Computed design notes: a nanobody against a Sigma-54 interaction domain protein

Target, Sigma-54 interaction domain protein from Bacilli (possibly one domain of a longer protein): SNANVGVFVLMHGDSTASSMLKTAQELLGTSIGTAMNMPLTMEVQTMYEQLRNQVITQKESLNNGILLLTDMGSLNSFGNMLFEETGIRTKAITMTSTMIVLEAIRMASVGRSLEDIYQNIQLSFESVVREQFRSSLQK

Binder, the starting nanobody (VHH): EVQLVESGGGLVQAGGSLRLSCVASGIILEGHVLAWYRQPPGNERDWVATIFETITIYADSVKGRFTVSRDNAKNTLYLQMNSLEPEDTATYYCWDYDNEIWGQGTLVTVSS

Folding the sequences together gives this model.
Amino acid sequence: SNANVGVFVLMHGDSTASSMLKTAQELLGTSIGTAMNMPLTMEVQTMYEQLRNQVITQKESLNNGILLLTDMGSLNSFGNMLFEETGIRTKAITMTSTMIVLEAIRMASVGRSLEDIYQNIQLSFESVVREQFRSSLQK
Amino acid sequence: EVQLVESGGGLVQAGGSLRLSCVASGIILEGHVLAWYRQPPGNERDWVATIFETITIYADSVKGRFTVSRDNAKNTLYLQMNSLEPEDTATYYCWDYDNEIWGQGTLVTVSS
């Protein structure tokens, strides 16, 4: 199979991650990406174990690394733990929007590297935040 | 200033136990991803264990023998090391992923 970056969408809620990923996949015509929903009653340890198991299941297709797209910062910490436990390079992005999912999947589908995808998304965040901050000071 | 200071290392016979401590000053460890690493003599620094909230994960070589924990009230990270083997001989370091700082290390020597 294709050795693209493994894109995992991790979000609180019974269907938030899967709905967001499905939207991006339909817009791009691709099946790339894995969604993991974290019900609000689920303990954080259980979610990490499920993520780890998914990663192990896909291990042969993850040679190019893992990009975790998360909604809240506590899930963002899973990236370091995955790298330590599995040896697979992992980057995590928090406060993920549908546009971030779409861009991540698009870049992964054309074979962009983990670092390149991560940097592109992070630079876009920084640019938007800087512009909004600059605009507020001009008042 | 921000510091992590390890203690509790020493000389111990194989089969013995030690508890290492890593005390933070200038930062609060609660909520951080914290780890223990070790550097055997003449070798690279190897990952040992990580703790985040209630999650603990361990290198295969120490599973079942080592336990990482923390006491948020004392701002301290711990490593309980049981059933020590000569291969556990190393300088042990604590690491705070959130602040990207290392401690100075504490030496553990396990003799046969």

Residues are numbered sequentially along each chain shown, not by an antibody scheme. The site on the target is made of helical residues: V44, Q45 and Y48 on one stretch, and S74, S77, F78, N80, M81, E84 and E85 on another. It is a mixed surface, with greasy and aromatic side chains (V44, Y48, F78, M81) beside polar ones and an acidic end at E84 and E85.

In the starting model, the binder's CDR2 covered the greasy part. F52 sat against S74, S77 and M81, I55 against V44, Q45, Y48 and M81, and I57 against M81 and E85. At the acidic end, Y97 in CDR3 rested on N80 and E84 and hydrogen-bonded to E84. Two framework residues also met E84, Y37 by a hydrogen bond and W47 by packing.

Structures and effects alike were calculated, the effects from modelled interfaces, and nothing was measured in the laboratory. Whether any of these designs really binds is unknown. Each design below was made from the template, meaning the best design so far, and compared with it. The first template was the starting nanobody.

1. This design carried two swaps, T54S in CDR2 and Y97L in CDR3. It was a far poorer predicted binder than the template, which stayed as it was. Y97 had packed on the target's N80 and E84 and hydrogen-bonded to E84, while T54 had only grazed V44 and Q45. The model gave no reliable placement for the variant, so its contacts can't be read. A likely factor is that leucine's side chain cannot hydrogen-bond to E84, though the pair was not separated here.

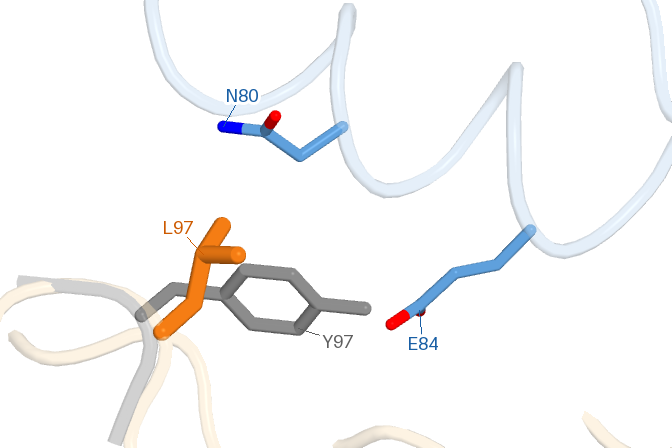
Close-up of Y97L, with the old side chain gray, the new one orange and the target's N80 and E84 blue. Each close-up shows one of several predicted models, with close polar atoms joined by dashes; the text follows the consensus of the predictions, so the two can differ.

2. Four swaps were made together: F52I, I55V and I57V in CDR2, and Y97N in CDR3. Predicted binding was weaker than the template's, and the swaps were dropped. Between them, the four original residues made most of the starting contacts, from V44 across to E85. The variant's pose was too uncertain to show what replaced them. Three of the swaps trimmed or reshaped greasy side chains, which may have reduced cover over M81, but no single swap can be blamed.

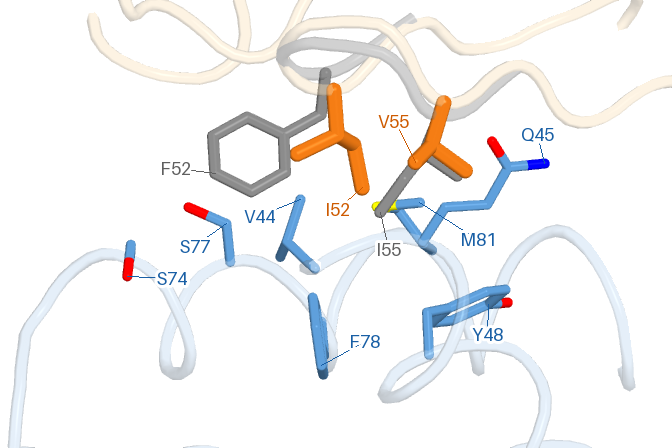
Close-up of F52I and I55V, the variant laid onto the earlier design's pose, with the target's V44, Q45, Y48, S74, S77, F78 and M81.

3. The swaps were V33L in CDR1 and T54S in CDR2. The pair was predicted to stabilize the complex by a large margin, and this design became the template. V33 had only brushed the target's S77, whereas L33 packed on S77, N80 and M81. S54 grazed V44 and Q45 just as T54 had. Elsewhere, T50 came to rest on E84 and Y37 lost its hydrogen bond to E84. The longer leucine probably helped by reaching M81, a greasy partner, although the two swaps were not tested apart.

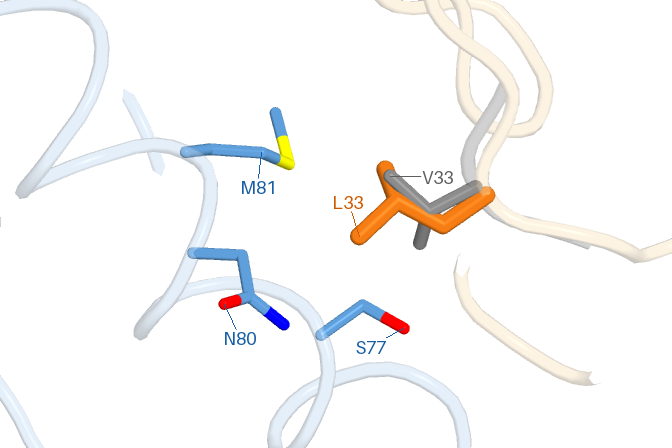
Close-up of V33L with the target's S77, N80 and M81.

4. One swap was made, I55W in CDR2. It was computed to be strongly unfavorable, and the template was kept. I55 had sat among the target's V44, Q45, Y48 and M81. No trustworthy pose came back for W55, so the contacts don't explain the result. Tryptophan is much larger than isoleucine, and it may not have fitted with the rest of this template's loop.

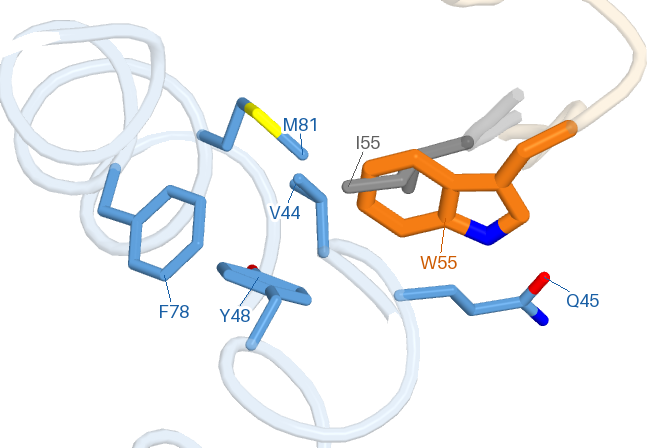
Close-up of I55W with the target's V44, Q45, Y48, F78 and M81.

5. The single swap was F52I, also in CDR2. The result was a far poorer predicted binder, and F52 stayed in the template. That phenylalanine had lain against the target's S74, S77 and M81. The model was unsure where the variant sat. Isoleucine is greasy too, but it is smaller and lacks the aromatic ring, so it may have covered less of M81.

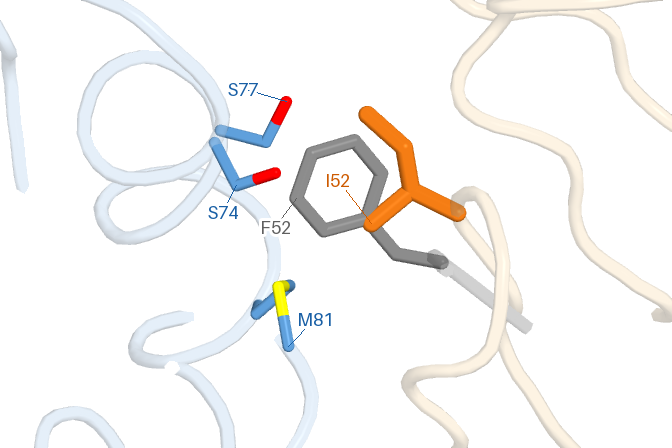
Close-up of F52I with the target's S74, S77 and M81.

6. I55L was the only swap. Predicted binding was much weaker, and I55 was retained. Here the variant's contacts could be read: L55 still packed on the target's Q45, Y48 and M81 but no longer on V44. Leucine and isoleucine are equal in size and similarly greasy, so the difference probably lies in how the side chain branches. One lost contact seems a thin explanation for so large a drop.

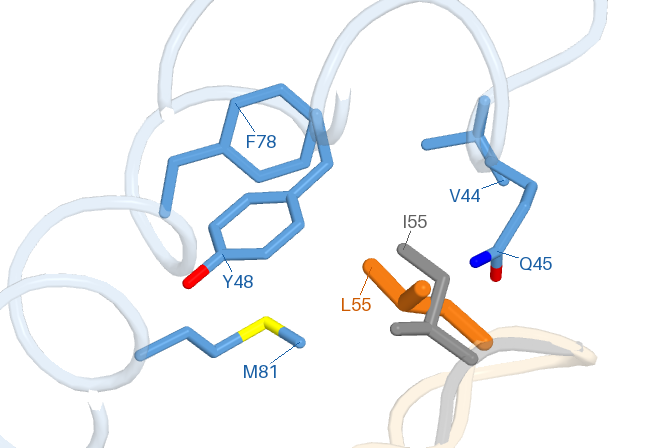
Close-up of I55L with the target's V44, Q45, Y48, F78 and M81.

7. In this design I57, near the end of CDR2, was changed by the swap I57V. The change was predicted to destabilize the complex severely, so the template did not move. I57 had packed on the target's M81 and E85, while V57 kept E85 and lost M81. Y37 regained its hydrogen bond to E84 as T50 came away from that residue. Valine is one carbon shorter, which probably cost the greasy contact with M81.

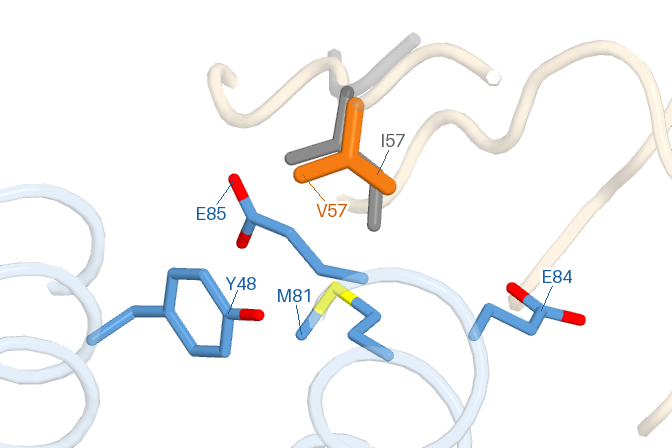
Close-up of I57V with the target's Y48, M81, E84 and E85.

8. The swap was Y97H in CDR3. This was a better predicted binder than the template and replaced it. Y97 had packed on the target's N80 and E84 and hydrogen-bonded to E84. H97 kept the packing on N80 and the hydrogen bond, and gave up only the packing on E84. Y37 again gained a hydrogen bond to E84 while T50 lost its contact there. The same exchange accompanied I57V, so it is unlikely to account for the gain. Histidine is smaller than tyrosine but still polar, and it can carry a positive charge, which would suit acidic E84.

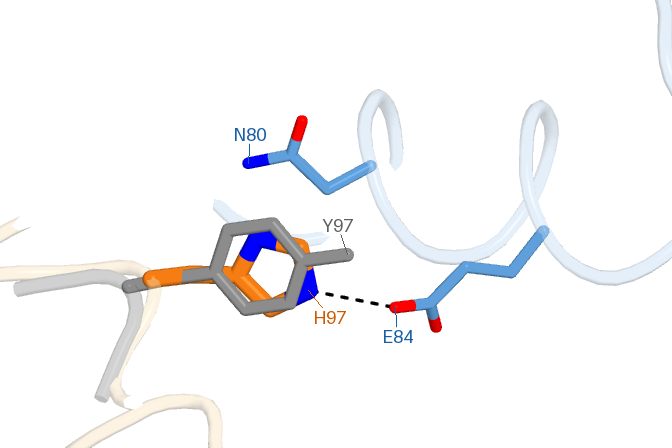
Close-up of Y97H with the target's N80 and E84.

9. Four swaps came together: H32N in CDR1, and F52L, S54D and I55W in CDR2. Predicted binding was stronger, and all four entered the template. W55 packed on the same target residues as I55 had, V44, Q45, Y48 and M81, but with a broad aromatic surface. L52 kept S77 and M81, gained F78 and left S74. D54 lost the glancing touch on V44 and Q45, and residue 32 had no lasting target contact before or after. Y37 now packed on E84, while L33 lost N80 and I57 lost E85. I55W alone had fared badly in an earlier template, so tryptophan seems to depend on its surroundings. The smaller L52 may have made room for it, but the set was not taken apart.

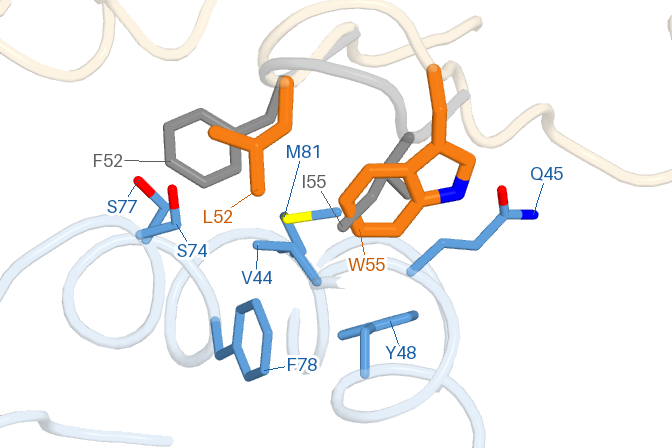
Close-up of I55W and F52L with the target's V44, Q45, Y48, S74, S77, F78 and M81.

10. This design combined L33F in CDR1, T50S and L52F in CDR2, and H97I in CDR3. It was computed to be far less favorable than the template, and none of the four was kept. In the template, L33 packed on the target's S77 and M81, L52 on S77, F78 and M81, and both T50 and H97 hydrogen-bonded to E84. The variant had no dependable pose. Isoleucine's side chain cannot hydrogen-bond to E84, a probable part of the loss, but the other three swaps may share it.

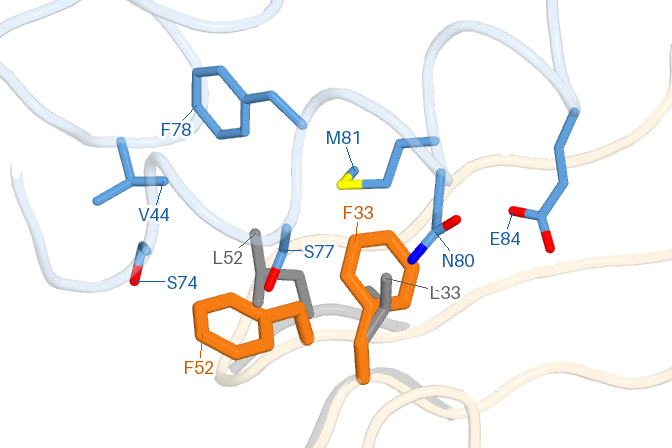
Close-up of L33F and L52F, the variant laid onto the earlier design's pose, with the target's V44, S74, S77, F78, N80, M81 and E84.

11. Two swaps were paired, L33F in CDR1 and W55H in CDR2. The pair made a much poorer predicted binder, and the template stood. W55 had spread over the target's V44, Q45, Y48 and M81, and L33 had touched S77 and M81. The new contacts could not be resolved. Histidine is smaller and more polar than tryptophan, so it probably covers this greasy patch less well. How much L33F contributed is unknown.

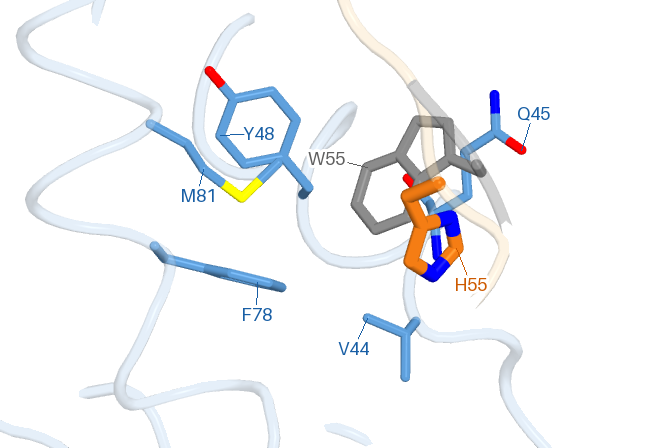
Close-up of W55H, the variant laid onto the earlier design's pose, with the target's V44, Q45, Y48, F78 and M81.

12. L52I stood alone in this design. It was predicted to destabilize the complex strongly, and L52 was kept. L52 had packed on the target's S77, F78 and M81, while I52 could not be placed with confidence. The two side chains match in size and greasiness, which leaves their different branching as the likely cause. Isoleucine had also failed here when it replaced phenylalanine.

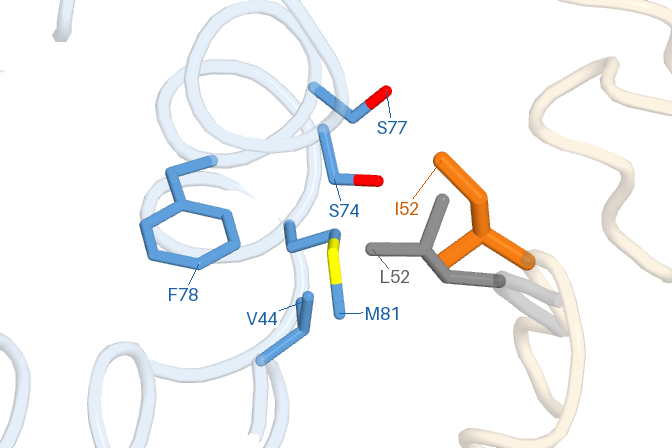
Close-up of L52I, the variant laid onto the earlier design's pose, with the target's V44, S74, S77, F78 and M81.

13. The swaps were L33V in CDR1 and T50Y, L52W and E53M in CDR2. Predicted binding was far weaker, and the template was unchanged. Four contacting residues were altered at once, including E53, which had hydrogen-bonded to the target's S74, and T50, which had done so to E84. No settled pose emerged. Methionine is uncharged and a poor hydrogen-bonding partner, so the link to S74 was probably lost, but this is only one of several possible causes.

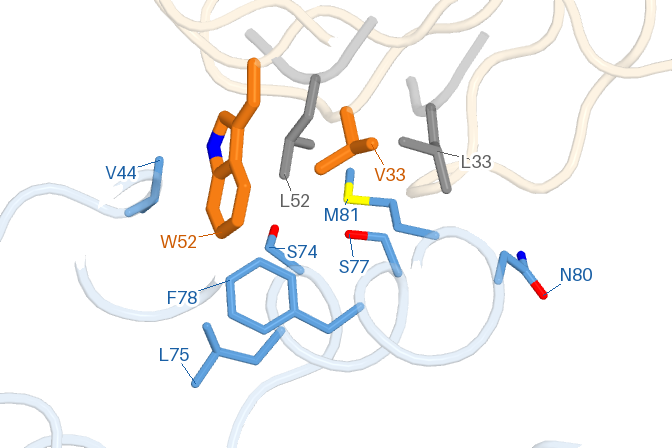
Close-up of L52W and L33V with the target's V44, S74, L75, S77, F78, N80 and M81.

14. A35V in CDR1 was joined with E53S in CDR2. The outcome was a far poorer predicted binder, and both swaps were set aside. A35 had merely skimmed the target's E84, whereas E53 had hydrogen-bonded to S74. The variant's placement was unreliable. Serine can form hydrogen bonds, but it is much shorter than glutamate and has no charge, so it may not have reached S74. The larger V35 may also have done harm.

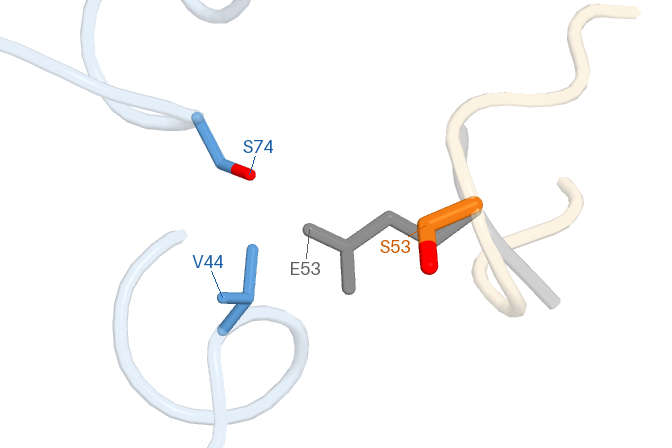
Close-up of E53S, the variant laid onto the earlier design's pose, with the target's V44 and S74.

15. Here L33I in CDR1 was combined with L52H in CDR2. The pair was computed to be highly unfavorable, and the template held. The binder also settled differently on the target. I33 packed on S74 and S77 and lost M81, while H52 just touched S74, without the former contacts to S77, F78 and M81. A polar histidine is a weak substitute for leucine beside F78 and M81, which may have helped to shift the pose.

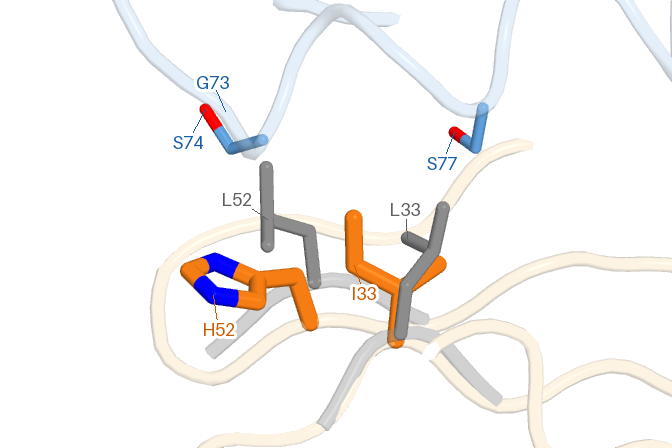
Close-up of L33I and L52H, the old binder laid onto the new pose, with the target's G73, S74 and S77.

16. L52H was then made by itself. It too was predicted to weaken binding greatly, and L52 remained. The single swap was therefore enough to cause a large predicted loss without L33I. No firm pose was obtained, so the new contacts are unknown. The likely reason is again polarity, with histidine replacing a greasy side chain that had packed on the target's S77, F78 and M81.

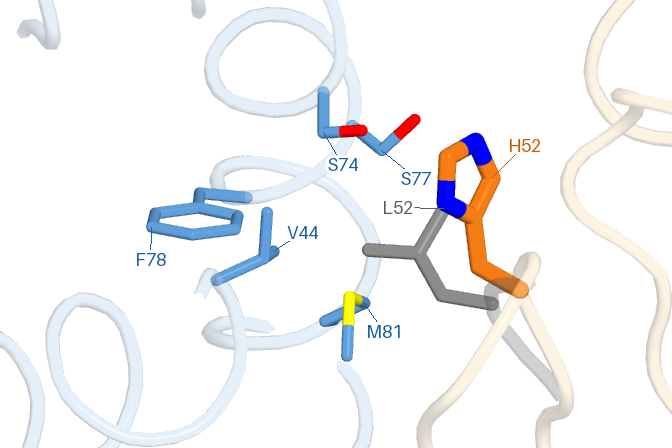
Close-up of L52H, the variant laid onto the earlier design's pose, with the target's V44, S74, S77, F78 and M81.

17. This design paired A35Q in CDR1 with W55S in CDR2. It was a far poorer predicted binder, and the template was left as it was. W55 had covered the target's V44, Q45, Y48 and M81, while A35 had barely met E84. The model could not place the variant securely. Serine is small and polar, so most of the aromatic cover was probably lost, though the bulkier Q35 may have added to the damage.

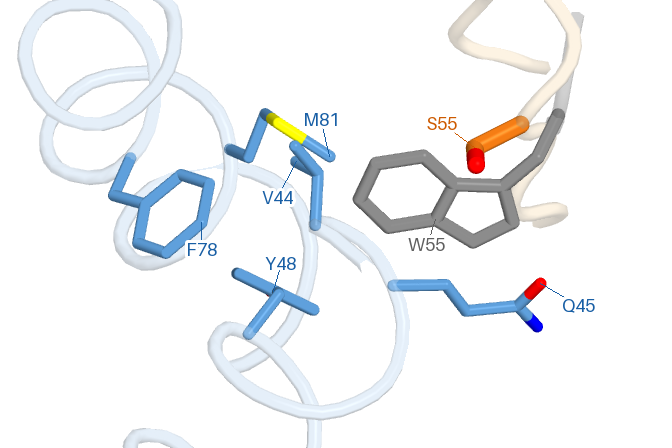
Close-up of W55S, the variant laid onto the earlier design's pose, with the target's V44, Q45, Y48, F78 and M81.

The best design overall was the one from paragraph 9: EVQLVESGGGLVQAGGSLRLSCVASGIILEGNLLAWYRQPPGNERDWVATILEDWTIYADSVKGRFTVSRDNAKNTLYLQMNSLEPEDTATYYCWDHDNEIWGQGTLVTVSS

It differs from the starting nanobody by H32N, V33L, F52L, T54D, I55W and Y97H, and is predicted to bind far more strongly, with a confidently modelled interface.

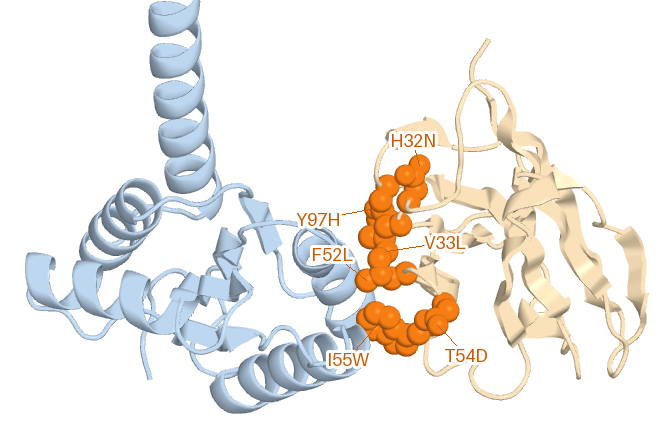
The whole final complex, with the target pale blue, the binder pale orange and the side chains that differ from the start shown as orange spheres.

For this target, the predictions favor a greasy CDR2 set against V44, Y48, F78 and M81, with polar partners at either side. Position 52 carries much of the interface. Leucine served in the final setting and phenylalanine in the earlier one, while isoleucine failed alone in both and histidine failed alone in the later one. Position 55 favors a large greasy side chain suited to its neighbors: isoleucine at first, then tryptophan once the surrounding residues had changed. Leucine failed there alone, and histidine and serine failed in pairs. At position 57, isoleucine is favored over the shorter valine.

Position 33 appears to favor leucine, which reaches M81, but every swap there was tested in company. At position 97, the predictions favor a polar ring that can hydrogen-bond to E84. Histidine improved on tyrosine, and the designs with leucine, asparagine or isoleucine did worse, each alongside other swaps. Keeping E53 for S74 and T50 for E84 looks prudent, as does a small residue at 35, though none of these was tested alone.

What the predictions advise against is polar or poorly shaped side chains over the greasy patch, and loss of the hydrogen-bonding group facing E84. They also suggest caution in judging a large residue by one template, since its neighbors may decide whether it fits.